The target is the HicB-like antitoxin of toxin-antitoxin system domain-containing protein from Pseudomonadota, or possibly one domain of it: MLYPVYVHKDEDTAYGLTFPDFEGCFSAADEMQDIQRMAQEAVELHFDGEDLKLPKPSSPEQWLGDERFQDGFWLLIDIDTSKISPYQCQYVRVFGQTY

The starting design is an 86-residue minibinder: SPYELLRKVLSEEEIEEKREAFGDNFDLLVSIFQGVYENSSLPKGDLDNARMIAKVIFESLAQSEHVEETFRAQLEMYEKMRKARQ

Here is the predicted structure of the unmutated complex.
């Protein structure tokens, strides 16, 4: 599923990643080839162990006036939602084991 | 020409490498690059920002599964953003 991600230059990383549809979800990538992987992992961690529903993807035009999004650019990132749903076949938890 | 900005930030050798690597998707990726840059909040007189965006497009986004479908969605997003700024 395609979600908007805001990409910006962070002083501590090469690329900061902000997800407006997932409150409190942030990521970073040191290399540009890592953006897709880091985005997926951050969203997986955001919902891990939570009974939260995935929100519908927003359109970035609704964020144009937001002060957080004035020094970067927008991408759509393909998030594998099968790893996030509470109805996954298996839940990976603290020990990383499946039952 | 959509290639005018790209030639300022990539060498002709880099451009030919990407053209060979991406084939029929190359022109679509160039259109995405222009769309990202035009719709960005970044200063437009700084070619370092344009080079950064080009590298993100061709080194990260281009490796996505479902490349063509994802790229068309990107272009639709940038058109919506452009219209919203009128």

The site centres on a target strand running from F73 to L76. On one side lie the target's Y15 and M32, which meet helix 4 of the binder. On the other lie its P60, E61 and L64, which meet helix 5. A binder loop, S40 to L42, rests against the turn leading into the strand. All structures and outcomes here come from computational prediction and assessment of the interface, not from measurement.

## Step 1: E59I + Q74V

Binder E59, on helix 4, only grazes target M32 and Q33. Binder Q74, on helix 5, lies against target L76 and hydrogen-bonds to its backbone. Carrying E59I + Q74V, the binder is predicted to attach about as firmly as before.

I59 settles against M32 and Q33, while V74 keeps the L76 contact but cannot make the hydrogen bond. Binder S41 and S60 also lose bonds to the target backbone, so the added packing may just offset the polar losses. The starting design remains the current lead.

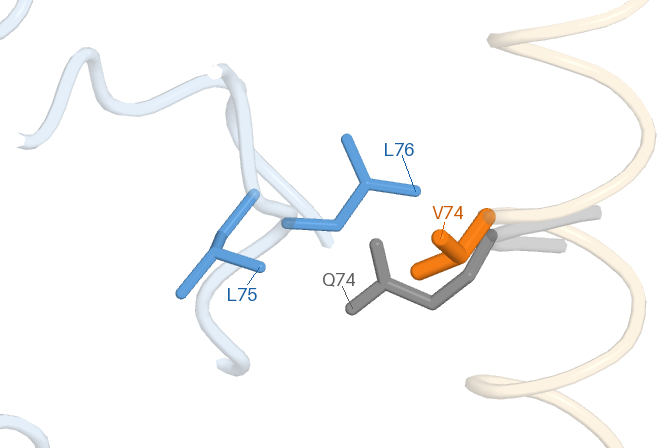
Q74V beside target L75 and L76, with the old side chain gray, the new one orange and target residues blue. In every panel, a dashed line is a polar contact in that particular model; a bond that most other predictions lack is treated as absent in the text.

## Step 2: K80H + M81D

On helix 5, K80 brushes target S59 and E61, and M81 rests on target P60, E61 and W74. Predicted binding under K80H + M81D is severely impaired.

The variant cannot be placed reliably on the target, so its contacts are unknown. A short, charged aspartate may suit P60 and W74 poorly, but the histidine could share the blame. Neither mutation is kept.

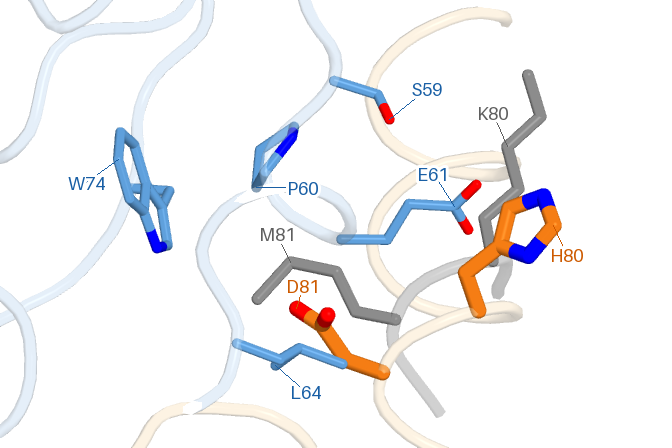
M81D and K80H with target S59, P60, E61, L64 and W74.

## Step 3: K55Y + M81H

K55, on helix 4, leans on target M32, while binder M81 spans target P60, E61 and W74. K55Y + M81H makes modelled binding weaker.

Y55 still meets M32. H81 touches P60 and L64 but leaves E61 and W74, perhaps because a rigid ring cannot follow the surface as methionine does. The two effects are not separated here, and the lead stands.

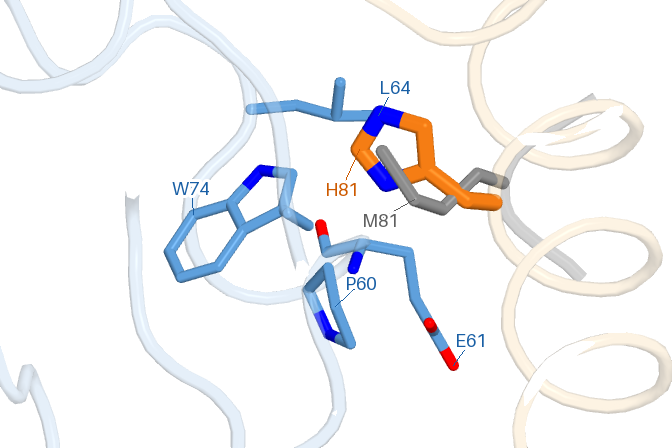
M81H with target P60, E61, L64 and W74.

## Step 4: I53K + K55Y

On helix 4, I53 contacts the ring of target F73, and K55 contacts target M32. The computed reading of I53K + K55Y is probably no real difference in affinity.

K53 still lies against F73, plausibly using its long hydrocarbon stem in place of isoleucine. Y55 only skims M32. Binder S41 and S60 lose hydrogen bonds and binder M77 leaves target L75, with little apparent cost. The lead is unchanged.

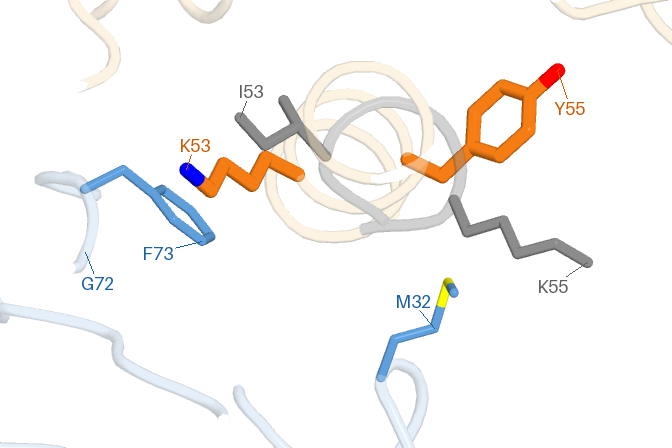
I53K and K55Y with target M32, G72 and F73.

## Step 5: Q74H

Binder Q74 touches target L76 and hydrogen-bonds to its backbone. For the Q74H variant, the predicted verdict is beneficial.

H74 keeps both interactions. Elsewhere, binder V36 replaces binder M77 against target L75, binder S60 moves its hydrogen bond from target M32 to Q36, and binder Y78 loses its bond to target W74. These exchanges do not clearly explain the gain, though histidine may offer the same bond from a flatter, less flexible side chain. This variant becomes the current lead.

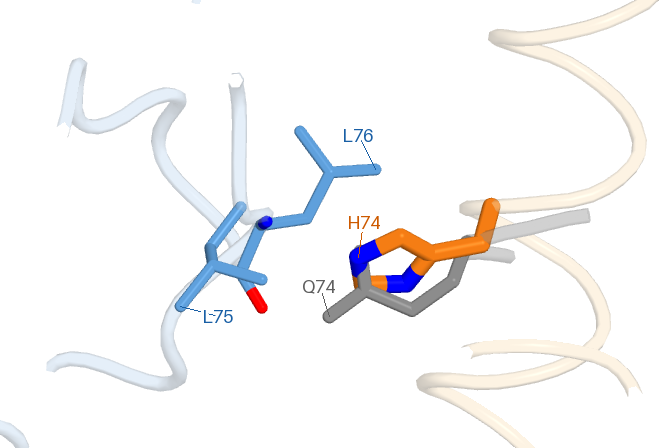
Q74H beside target L75 and L76.

## Step 6: V56I

In the current lead, V56 on helix 4 sits among target M32, I35 and F73. Carrying V56I, the binder is expected to hold with much the same firmness.

I56 also reaches target Y15, and binder S64 bonds to target Q36, but binder V36 loses target L75. This hydrophobic patch seems to accept an extra carbon without rewarding it. Valine stays.

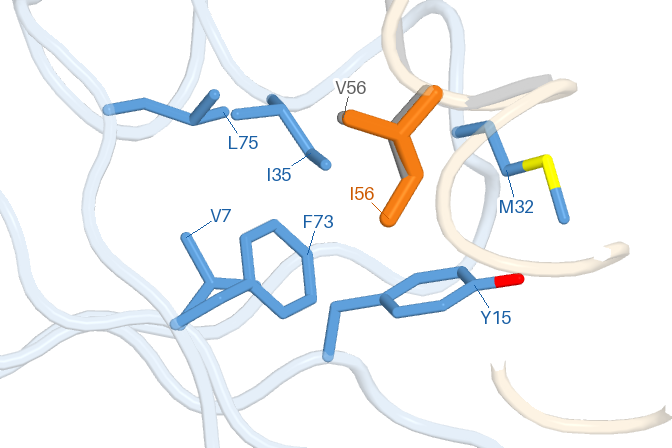
V56I among target V7, Y15, M32, I35, F73 and L75.

## Step 7: V36A + S60L

V36, on helix 3, touches target F73 and L75. S60, on helix 4, hydrogen-bonds to the backbone of target Q36. Modelled binding under V36A + S60L is greatly improved.

L60 gives up that bond and lies against target L75 and I77, while A36 scarcely reaches F73. Binder L42, I57 and E59 gain contacts with target D71, L75 and M32, respectively. Leucine probably buries hydrophobic strand surface that serine cannot cover, and alanine may make room, although neither is tested alone. Both enter the current lead.

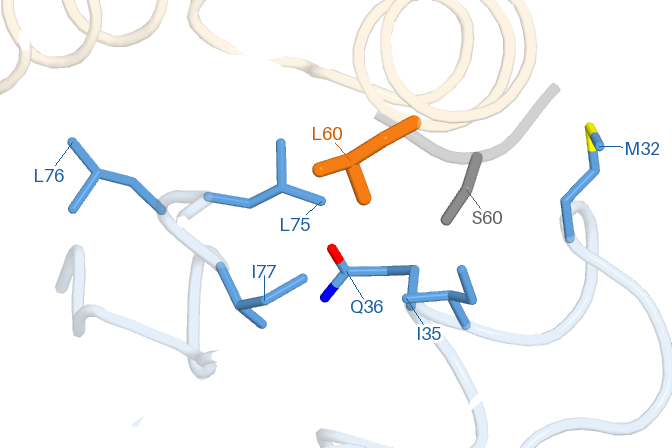
S60L with target M32, I35, Q36, L75, L76 and I77.

## Step 8: I53S

Binder I53 rests against target F73. I53S makes predicted binding weaker.

S53 still touches F73, and binder K80 loses target E61. Since lysine is tolerated here in step 4, the likely problem is that serine offers the aromatic ring too little hydrocarbon surface. The lead keeps isoleucine.

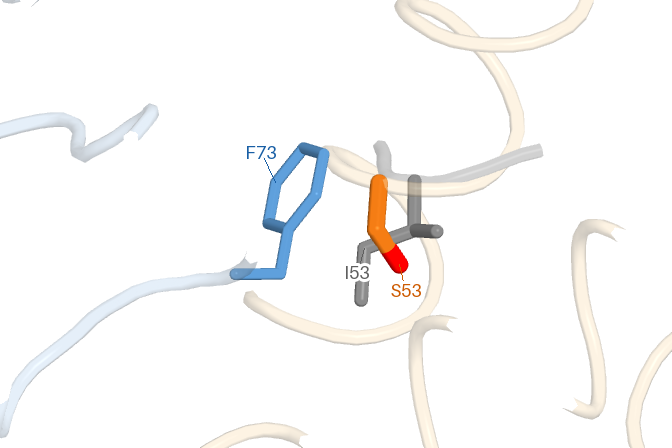
I53S beside target F73.

## Step 9: R19K

R19, on helix 2, has no consistent contact with the target. The prediction for R19K is probably no real change in affinity.

K19 also stays clear of the target. Exchanging positive residues away from the interface would be expected to matter little, and the mutation is not kept.

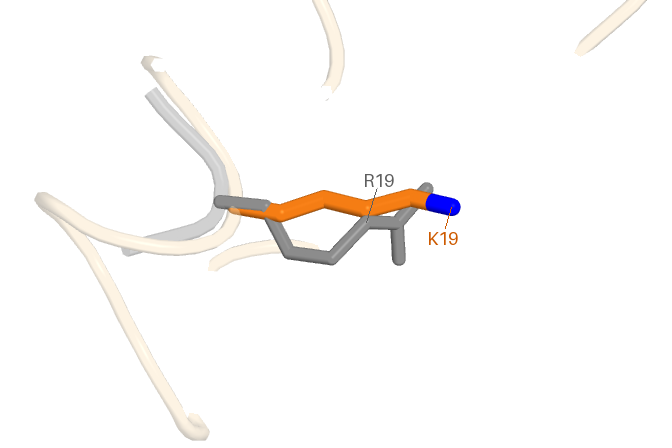
R19K, with no target residue near enough to draw.

## Step 10: V56T + E59D

Binder V56 now nestles among target Y15, M32, I35 and F73, and binder E59 lies along target M32 and Q33. The computed verdict on V56T + E59D is detrimental.

T56 loses Y15 and I35, D59 loses Q33, and binder K55 comes off M32. Threonine puts a hydroxyl into a hydrophobic patch and aspartate shortens the reach at 59, so either could be responsible. The lead stands.

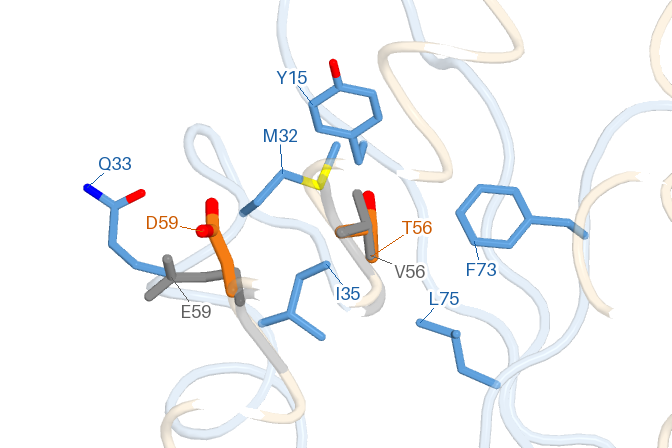
V56T and E59D with target Y15, M32, Q33, I35, F73 and L75.

## Step 11: H74Q + K80S

Binder H74 covers target L75 and L76 and bonds to the L76 backbone, while binder K80 touches target E61. Carrying H74Q + K80S, the binder is predicted to attach less firmly.

Q74 retains its interactions with L76 but misses L75, and S80 hardly reaches E61. The result agrees with the preference for histidine in step 5, though K80S may contribute. Neither is carried forward.

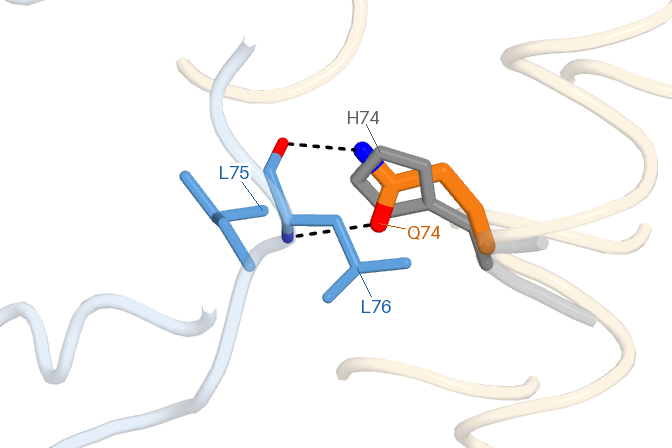
H74Q beside target L75 and L76.

## Step 12: I32V + F71A

Neither I32 on helix 3 nor F71 on helix 5 makes lasting contact with the target. Computed binding under I32V + F71A is improved.

The new residues also stay off the target. Binder Y78 gains packing against target W74, and binder I57 loses target L75. The contacts do not explain the gain; smaller side chains may let the binder's helices settle differently. Both mutations join the current lead.

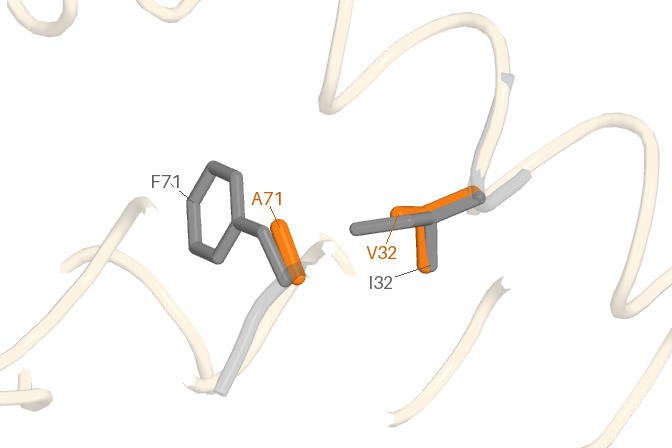
I32V and F71A, with no target residue near enough to draw.

## Step 13: K80E + M81R

Binder K80 meets target E61, and binder M81 covers target P60 and W74. K80E + M81R leaves predicted binding essentially no different.

E80 puts a negative charge near E61. R81 stretches over P60, E61 and W74 and bonds to the P60 backbone, while binder S41 trades its bond to target F69 for bonds to Y6, Q70 and D71. These gains may balance the repulsion. The lead is unchanged.

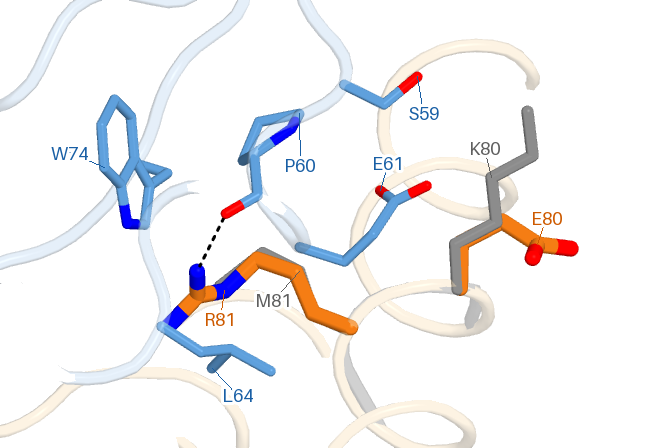
M81R and K80E with target S59, P60, E61, L64 and W74.

## Step 14: M52E + M77D

M52, on helix 4, touches target K9, Y15 and F73. M77, on helix 5, touches target P60, W74, L75 and L76. The modelled reading of M52E + M77D is probably no real difference in affinity.

E52 keeps only Y15, adding a hydrogen bond to it. D77 keeps only P60 and sits near the negative charge of target E61. The new bond may compensate in part, but the contacts do not explain why so much lost packing is tolerated. Both methionines stay.

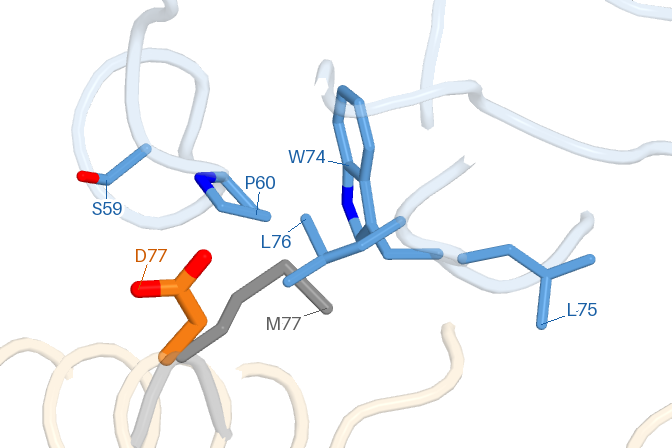
M77D with target S59, P60, W74, L75 and L76.

## Step 15: Q63E + H74Q

Q63, on helix 4, hydrogen-bonds to the backbone of target Q33. Binder H74 lies over target L75 and L76, bonding to the latter's backbone. For Q63E + H74Q, the predicted verdict is detrimental.

E63 merely brushes target Q33 and Q36, and Q74 again misses L75. Charged glutamate cannot donate a hydrogen bond as glutamine can, which may add to the cost of removing histidine. The lead stands.

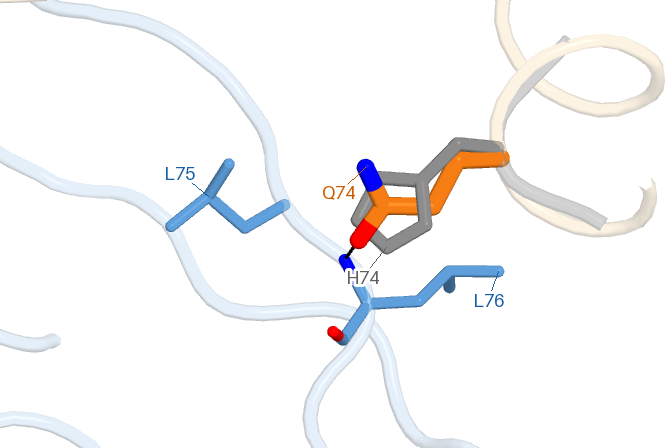
H74Q with target L75 and L76.

## Step 16: M81E + R85Q

On helix 5, M81 rests on target P60 and W74, and R85 on target L64. Carrying M81E + R85Q, the binder is expected to attach about equally firmly.

Q85 keeps L64, whereas E81 only skims the surface. In the binder loop, S40 leaves target F73 and bonds to the G72 backbone, and S41 loses its bond to target F69. Negative charge at 81 therefore seems insufficient to explain step 2, although the lead and the accompanying mutation differ. Neither mutation is kept.

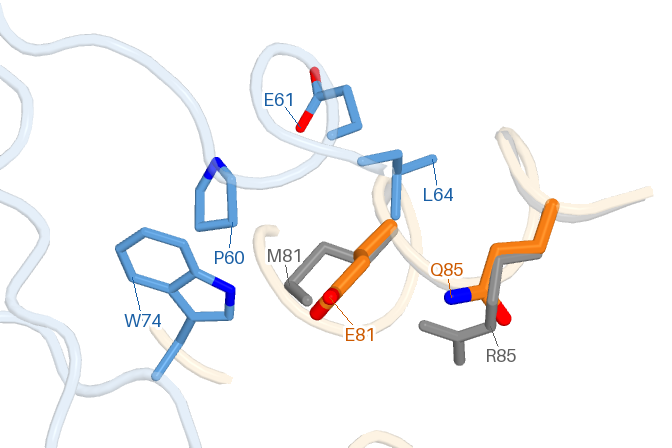
M81E and R85Q with target P60, E61, L64 and W74.

## Step 17: K55R

Binder K55 leans on target M32. K55R makes no appreciable difference to modelled binding.

R55 holds the same contact, probably because both side chains offer methionine a hydrocarbon stem. The lead keeps lysine.

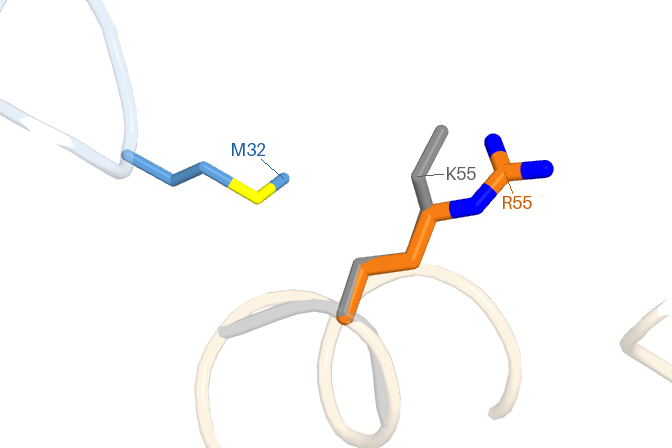
K55R beside target M32.

## The resulting design

The best design overall carries I32V + V36A + S60L + F71A + Q74H: SPYELLRKVLSEEEIEEKREAFGDNFDLLVSVFQGAYENSSLPKGDLDNARMIAKVIFELLAQSEHVEETARAHLEMYEKMRKARQ

It is predicted to bind far better than the start, and its interface is modelled with confidence.

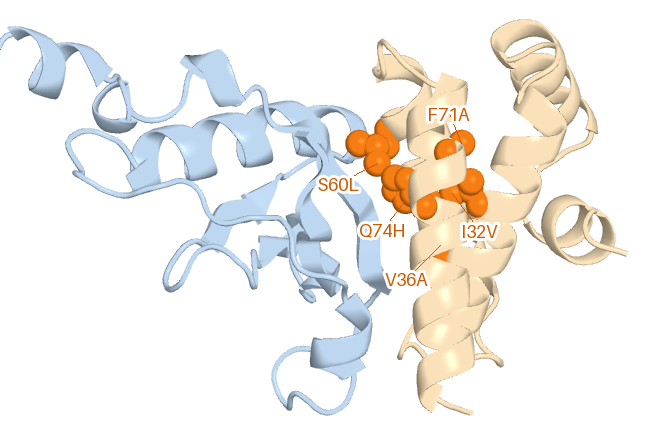
The whole final complex, with the target pale blue, the binder pale orange and side chains that differ from the start as orange spheres.

The predictions favor a binder that covers the target's F73 to I77 strand with hydrophobic side chains while hydrogen-bonding to its backbone. Histidine at binder position 74 does both and is preferred to glutamine. Leucine at 60, lying on target L75 and I77, gives the largest gain in combination with alanine at 36. Binder S41 and Y78 supply further bonds to the target backbone, though neither is varied. Away from the interface, the smaller V32 and A71 are favored as a pair.

On helix 4, the predictions favor ample hydrocarbon at 53 against target F73, and valine or isoleucine at 56. Serine at 53 is best avoided, as are T56 with D59 and E63 with Q74. Position 55 accepts lysine or arginine, and 52 and 77 tolerate a joint change to acidic residues. At 81, facing target P60 and W74, the predictions favor methionine or another long, flexible side chain, and disfavor aspartate or histidine in the pairings tried.